# Shaping a nanobody against acyl carrier protein

The starting design is a 122-residue nanobody modelled against acyl carrier protein from Pseudomonadota. All structures and binding effects described here come from computer prediction, with no laboratory measurement.

Target sequence: MTIDIDELKNLILDAAEKEEPDGGISPDEVLFGEESRLDLDSIDALQISMAIQQRYGIRLSDSKETRRAMASLQSLAAFLSQ

Starting nanobody: QVQLVESGGGLVQAGASLRLSCAASGSDFDGDLVLVGWYRQAPGKQRELVAAILEGLGFINYADSVKGRFTISRDRAKNMVYLQMNSLKPEDTAVYYCNFLWIAGGGIKESWGQGTQVTVSS

Structure prediction before any mutation:
């Protein structure tokens, strides 16, 4: 499965009810935490996980691998493509 | 049916510590993403978030009023959640509720406990 990074970006923004920041989101840009421009919290993370499962049929599990995958659009797209 | 039972509340002096526990039953949540939260409601006030953890993804959130004093943790093996409350203040007086959110059946499911009273006297 090939994951469209722009589609993934829009799915994340819609699930978290966030607008795209000025200049867009780089594929390697951090998505969560104090370094992120998106101000995503744990409820947003759960809602994003549900949106990913609904769109791509891929369940995100409670694991360090999932945590690493959620670091950026690029890492998440690569994880979902496996 | 997921059931949550809080315990560990009580009456303490300002500056004391308490540890709240939340026992979950009805599911082991094996490998599921579960957002666990502690909320509180003081008399005449709205229920407010105190702390939340989505442990598998490493996300932890605290209300500004409790940062540095309270610590949320989860023991997945025992299906338990804890709130360590240090340096308690009278304004921490409230009923504390445990809350679980998880994904099942194409939606987000939610469960609440019955609450445990914490009273902090000056």
């Amino acid at each position: 499965m090939t994951i469209d990074i722009d589609e993934l970006k829009n799915l994340i923004l819609d699930a978290a009810e966030k607008e795209e920041p000025d200049g867009g989101i780089s594929p390697d840009e951090v998505l969560f935490g104090e370094e992120s421009r998106l101000d995503l919290d744990s409820i947003d993370a759960l809602q994003i996980s549900m949106a990913i499962q609904q769109r791509y049929g891929i369940r995100l599990s409670d694991s360090k691998e999932t945590r690493r995958a959620m670091a950026s659009l690029q890492s998440l797209a690569a994880f979902l493509s496996q | 049916q997921v059931q949550l039972v809080e315990s560990g509340g009580g009456l303490v002096q300002a500056g004391a510590s308490l540890r709240l526990s939340c026992a979950a039953s009805g599911s082991d949540f094996d490998g599921d993403l579960v957002l666990v939260g502690w909320y509180r409601q003081a008399p005449g006030k709205q229920r407010e978030l105190v702390a939340a953890i989505l442990e598998g993804l490493g996300f932890i959130n605290y209300a500004d009023s409790v940062k540095g004093r309270f610590t949320i943790s989860r023991d997945r093996a025992k299906n338990m959640v804890y709130l360590q409350m240090n340096s308690l203040k009278p304004e921490d007086t409230a009923v504390y509720y445990c809350n679980f959110l998880w994904i099942a059946g194409g939606g987000i499911k939610e469960s609440w406990g019955q609450g445990t009273q914490v009273t902090v006297s000056s």

Residues are numbered sequentially along each chain, without an antibody numbering scheme.

All three binding loops take part. CDR1 lies along the target's R59 to D62 loop and reaches S42, I43 and L46. CDR2 spans target F32, S42, A45 and T66 to M70, while CDR3 covers helical L46, S49 and M50. The binder's framework R76 forms a salt bridge with target D62.

Each candidate alters the binder and is compared with the reference, the best design so far.

## Candidate 1

Problem: The changes are L to I at position 33 and G to H at position 56. In CDR1, L33 rests against target L60, S61 and D62; in CDR2, the G56 backbone hydrogen-bonds to target D62. Does the pair weaken or strengthen the predicted association?

Solution: It weakens it greatly, and the model finds no reliable binding arrangement. Both changes border target D62, but their effects cannot be separated here.

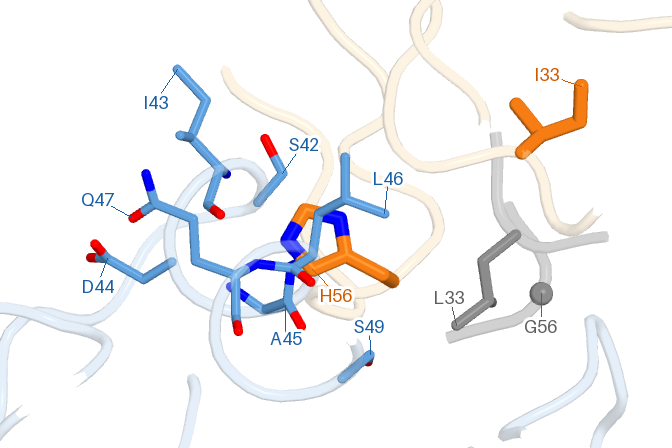
The changes at 33 and 56, overlaid on the earlier pose near target S42 to Q47 and S49, with old side chains gray, new ones orange and target residues blue. Here and below, any dashes link polar atoms that lie close in one sampled model; a bond that most other predictions lack is treated as absent in the text.

## Candidate 2

Problem: CDR2's G58 only grazes target R67. With G to T at position 58, is the candidate predicted to bind more tightly than the reference?

Solution: No, less tightly. T58 hydrogen-bonds to target R67, but binder N61 loses its bond to the target's S42 backbone. The branched side chain may shift the loop.

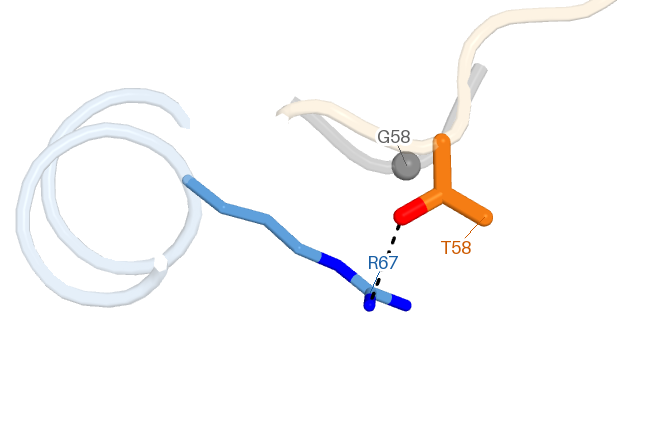
G to T at position 58, beside target R67.

## Candidate 3

Problem: CDR1's D32 forms a salt bridge with target R59. How would you characterise the binding outcome of D to Y at position 32?

Solution: Predicted binding is impaired. Y32 merely brushes target R59 and D62, and binder G31 loses its backbone bond to D62. Binder L54 and N61 gain contact with target L46 and D41 respectively, which apparently cannot replace the charge pair.

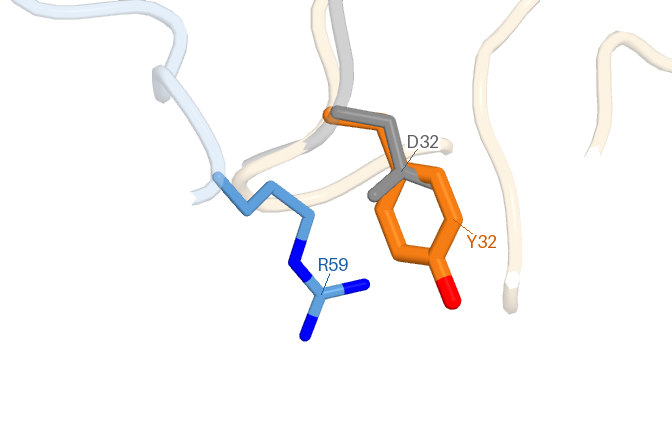
D to Y at position 32, beside target R59.

## Candidate 4

Problem: Binder L33 lies against target L60, S61 and D62. Does L to F at position 33 weaken or strengthen the modelled association?

Solution: It weakens it sharply, leaving no dependable pose. A rigid aromatic ring probably fits poorly in the space leucine occupies.

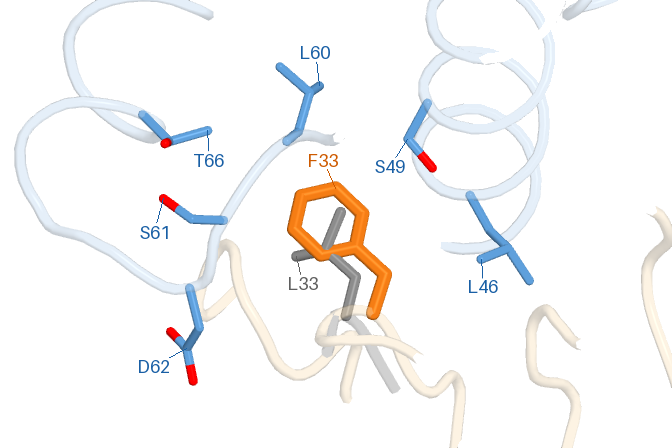
L to F at position 33, among target L46, S49, L60, S61, D62 and T66.

## Candidate 5

Problem: CDR2's F59 sits against target F32, S42 and A45. Is F to L at position 59 expected to give tighter binding?

Solution: Yes, tighter, and this becomes the reference. L59 keeps contact with target F32 and S42. Binder N61 now meets target D41, although binder G56 loses its bond to target D62. Removing the ring may let CDR2 settle differently.

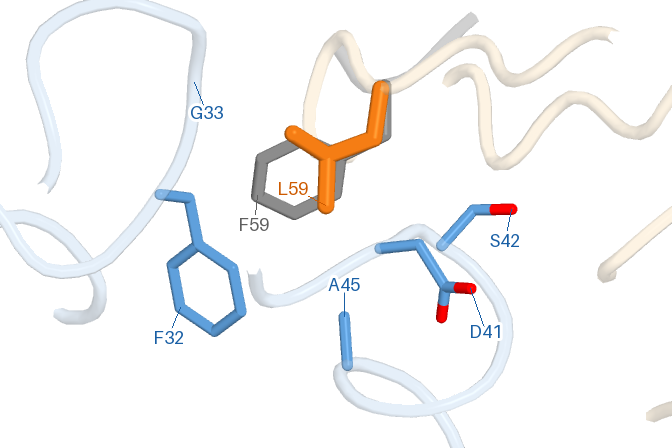
F to L at position 59, near target F32, G33, D41, S42 and A45.

## Candidate 6

Problem: CDR1's D30 has no consistent contact with the target. What is the binding outcome of D to S at position 30?

Solution: Predicted binding is essentially unchanged, so D30 stays. S30 bonds to target R59 through its backbone, which needs no particular side chain.

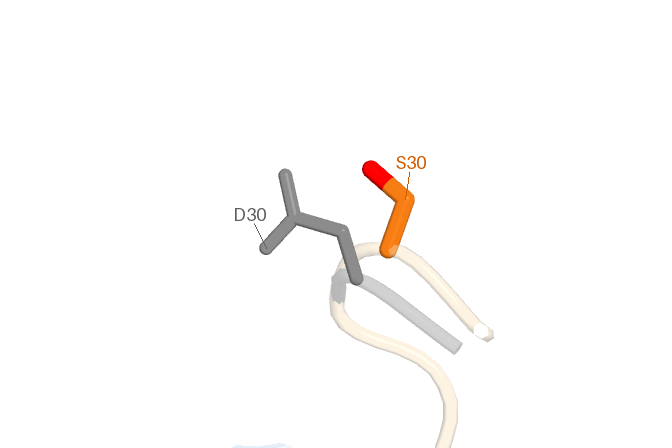
D to S at position 30, with no target residue close enough to draw.

## Candidate 7

Problem: Binder G58 lightly touches target R67. Does G to A at position 58 weaken or strengthen the computed association?

Solution: It does neither appreciably, and glycine stays. A58 rests against target R67. A methyl group seems to fit where the larger threonine was costly.

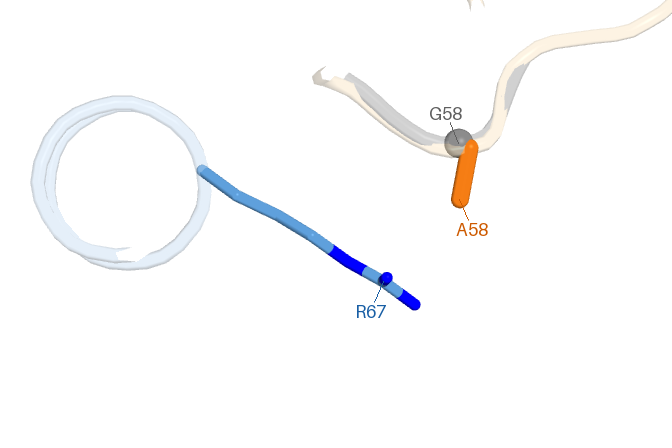
G to A at position 58, beside target R67.

## Candidate 8

Problem: The reference now carries L59, and its D32 still pairs with target R59. Here, does D to Y at position 32 give tighter predicted binding?

Solution: No, binding is again predicted to be looser. Y32 only skims target R59 and D62. The repeat suggests that the salt bridge matters in both backgrounds.

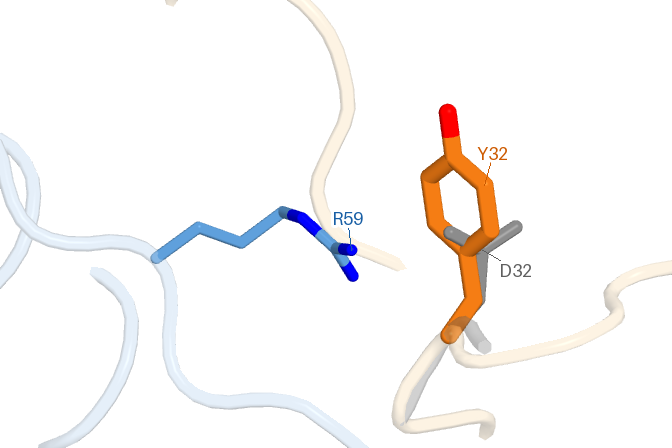
D to Y at position 32, next to target R59.

## Candidate 9

Problem: CDR2 receives G to H at position 56 and N to R at position 61. G56 grazes target D62, S63 and R67; N61 contacts target D41 and hydrogen-bonds to S42. How does binding fare?

Solution: Predicted binding is severely impaired. H56 hydrogen-bonds to target D62 and R61 forms a salt bridge with target D41. However, the bonds from position 61 to target S42 vanish, binder L54 leaves target A45, and binder L57 leaves target M70. Added bulk may displace the loop, though neither change can be blamed alone.

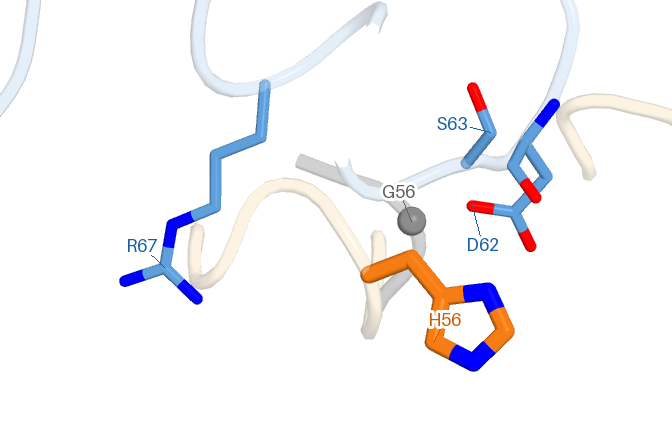
G to H at position 56, near target D62, S63 and R67.

## Candidate 10

Problem: CDR1's L35 nestles against target S42, I43 and L46. Does L to F at position 35 weaken or strengthen the predicted association?

Solution: It weakens it greatly, and no convincing pose emerges. The ring probably crowds the target helix: matching hydrophobic character does not guarantee matching shape.

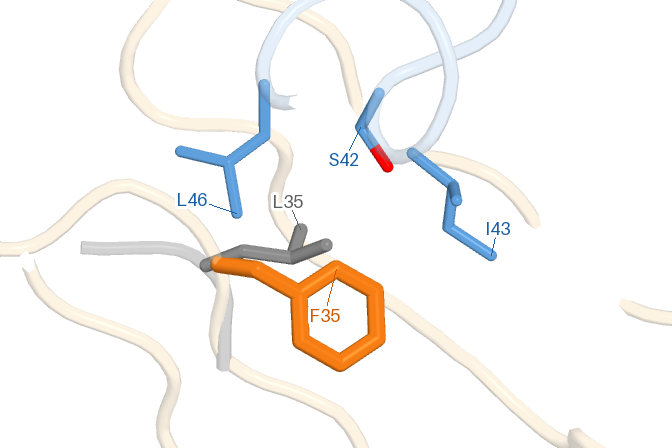
L to F at position 35, overlaid on the earlier pose with target S42, I43 and L46.

## Candidate 11

Problem: CDR3's L101 leans on target L46. With L to R at position 101, does the modelled candidate bind more tightly?

Solution: Yes, more tightly, making it the new reference. R101 has only glancing contact with target I43 and L46, which does not explain the gain. A positive charge might suit this acidic target, but no salt bridge appears.

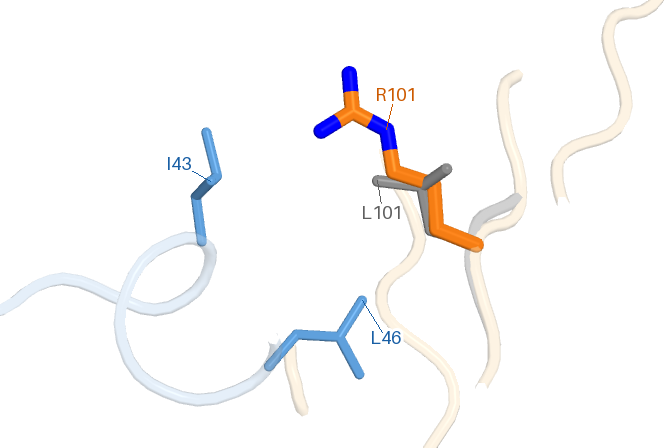
L to R at position 101, beside target I43 and L46.

## Candidate 12

Problem: The changes are L to E at position 57 and I to M at position 103. CDR2's L57 covers target T66, R67 and M70; CDR3's I103 covers target L46, S49 and M50. What is the binding outcome?

Solution: Predicted binding is heavily impaired, with no trustworthy pose. Putting a charge near target M70 could be costly, but the methionine may also contribute.

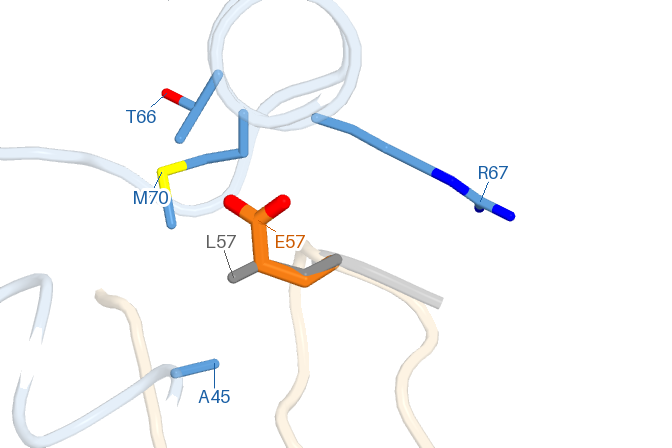
L to E at position 57, overlaid on the earlier pose with target A45, T66, R67 and M70.

## Candidate 13

Problem: Binder L57 contacts target T66, R67 and M70. Does L to Q at position 57 weaken or strengthen the computed association?

Solution: It weakens it greatly. Q57 retains only target R67, although binder L54 gains contact with target S42. Even an uncharged polar group seems a poor substitute for leucine here.

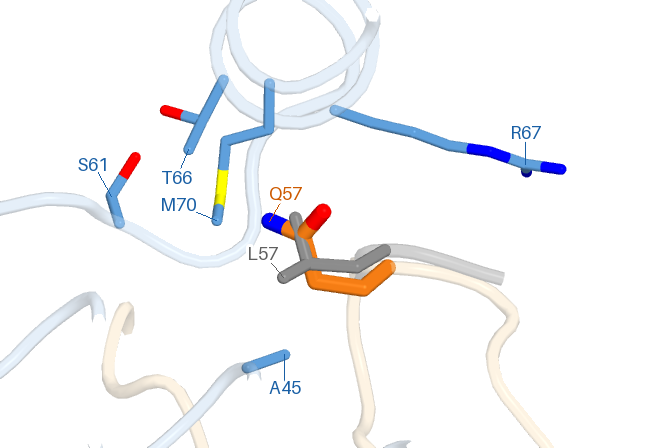
L to Q at position 57, among target A45, S61, T66, R67 and M70.

## Candidate 14

Problem: CDR3's G107 just brushes target M50. Is G to E at position 107 predicted to tighten binding?

Solution: No, it is about as tight, and glycine stays. E107 also scarcely meets target M50, so its side chain probably points away from the interface.

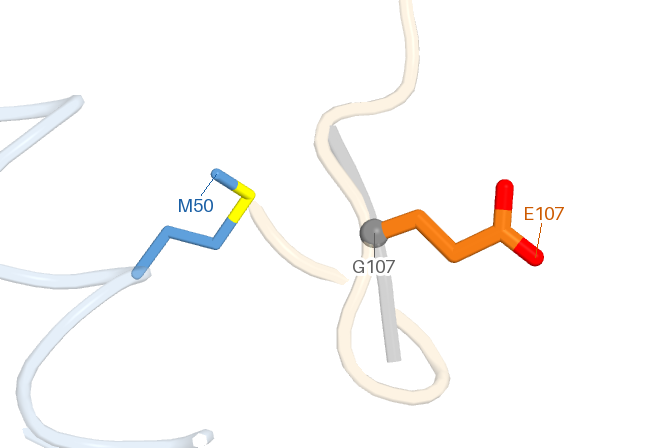
G to E at position 107, near target M50.

## Candidate 15

Problem: The changes are L to K at position 59 and G to L at position 106. L59 rests on target F32 and S42, while CDR3's G106 grazes target Q54. How would you characterise the outcome?

Solution: Predicted binding improves, and both changes enter the reference. K59 forms a salt bridge with target D39, lies against D41 and makes backbone hydrogen bonds with L40 and S42. Binder L54 and E55 gain backbone bonds to target S42 and R67 respectively. Binder L57 loses target T66, and binder N61 loses one bond to target S42.

L106 still only grazes target Q54. Lysine's fit to the acidic loop is the likelier cause, but this pair cannot establish that.

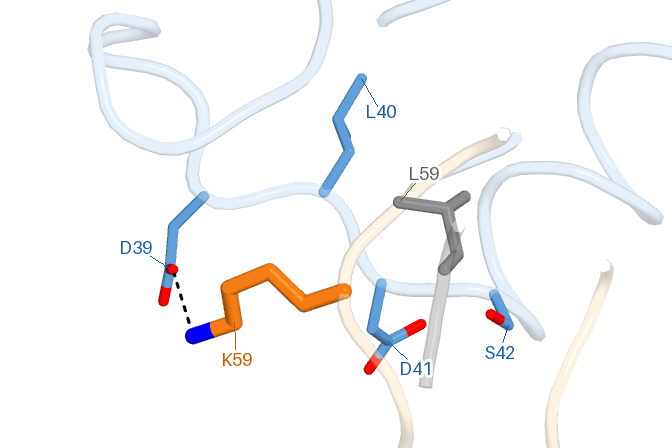
L to K at position 59, with the old binder overlaid on the new pose beside target D39, L40, D41 and S42.

## Candidate 16

Problem: CDR2's A52 lightly touches target S42 and I43. Does A to N at position 52 weaken or strengthen the predicted association?

Solution: It weakens it markedly. N52 makes the same faint contacts, but binder N61 loses a bond to the target's I43 backbone, and binder R101 loses the contact it has in this reference with target L46. The larger, polar side chain may disturb its neighbours.

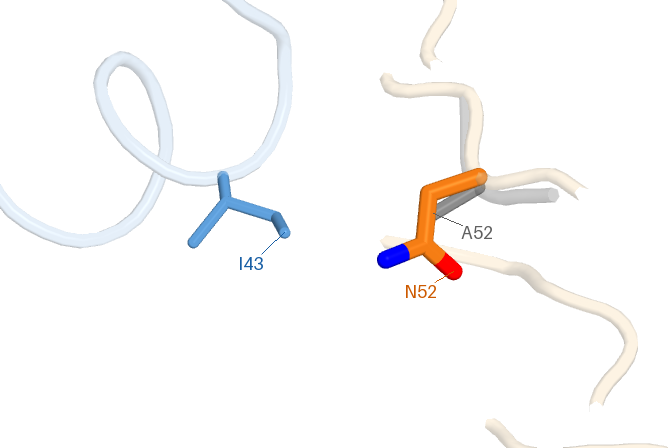
A to N at position 52, beside target I43.

## Candidate 17

Problem: Binder K59 pairs with target D39 and engages L40, D41 and S42. Does K to I at position 59 give tighter predicted binding?

Solution: No, much looser. I59 sits on target F32 and S42, much as leucine did. The salt bridge and the backbone bonds from binder positions 54, 55 and 59 disappear, and binder L33 loses target D62. Binder L57 and N61 regain their earlier contacts. Since L106 remains, this supports lysine as the anchor of the rearranged CDR2.

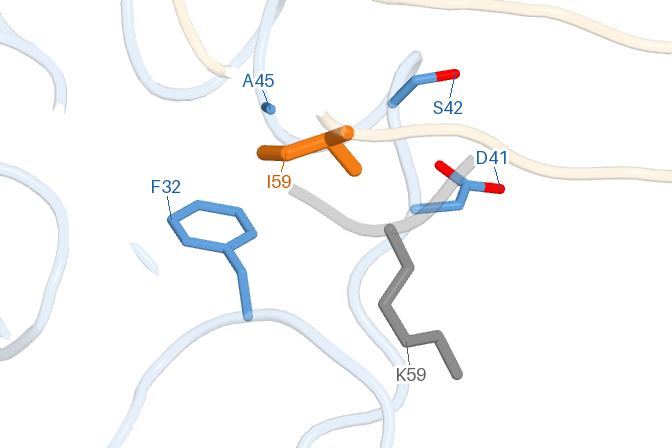
K to I at position 59, with the old binder overlaid on the new pose near target F32, D41, S42 and A45.

## The resulting design

Candidate 15 is the best overall, carrying K59, R101 and L106. Its modelled interface is confident, and it is predicted to bind far better than the starting design.

Final nanobody: QVQLVESGGGLVQAGASLRLSCAASGSDFDGDLVLVGWYRQAPGKQRELVAAILEGLGKINYADSVKGRFTISRDRAKNMVYLQMNSLKPEDTAVYYCNFRWIAGLGIKESWGQGTQVTVSS

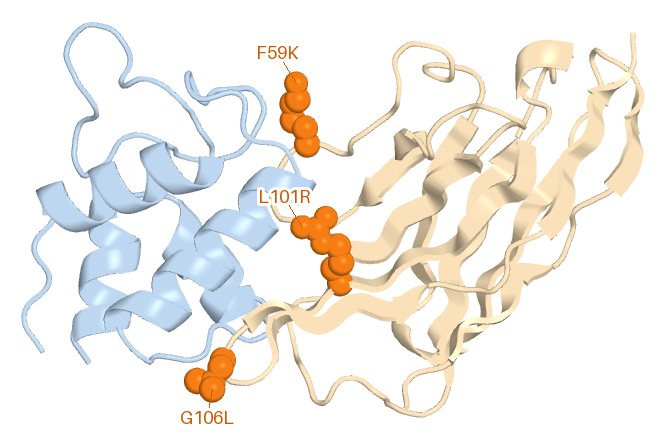
The whole final complex, with the target pale blue, the binder pale orange and side chains that differ from the start as orange spheres.

## What this target wants

The predictions favor opposite charges facing the target's loops: binder K59 at target D39, and binder D32 at target R59. Binder R76 keeps its pairing with target D62, though it is never varied.

Between these, they favor aliphatic side chains. Binder L33 lies on target L60 to D62, L35 on S42, I43 and L46, and L57 on F32, A45 and M70. Binder L54, I103 and I108 add cover around target L46, and N61 hydrogen-bonds along target D41 to I43, though none is tested alone. Arginine is preferred to leucine at binder position 101, for unclear reasons.

Binder positions 52 and 58 seem best kept small, while 30 and 107 tolerate the changes tried. The predictions disfavor phenylalanine at 33 or 35, tyrosine at 32, polar residues at 57, isoleucine at 59, and H56 combined with R61. A new hydrogen bond or salt bridge appears to be worth little if it dislodges the contacts around it.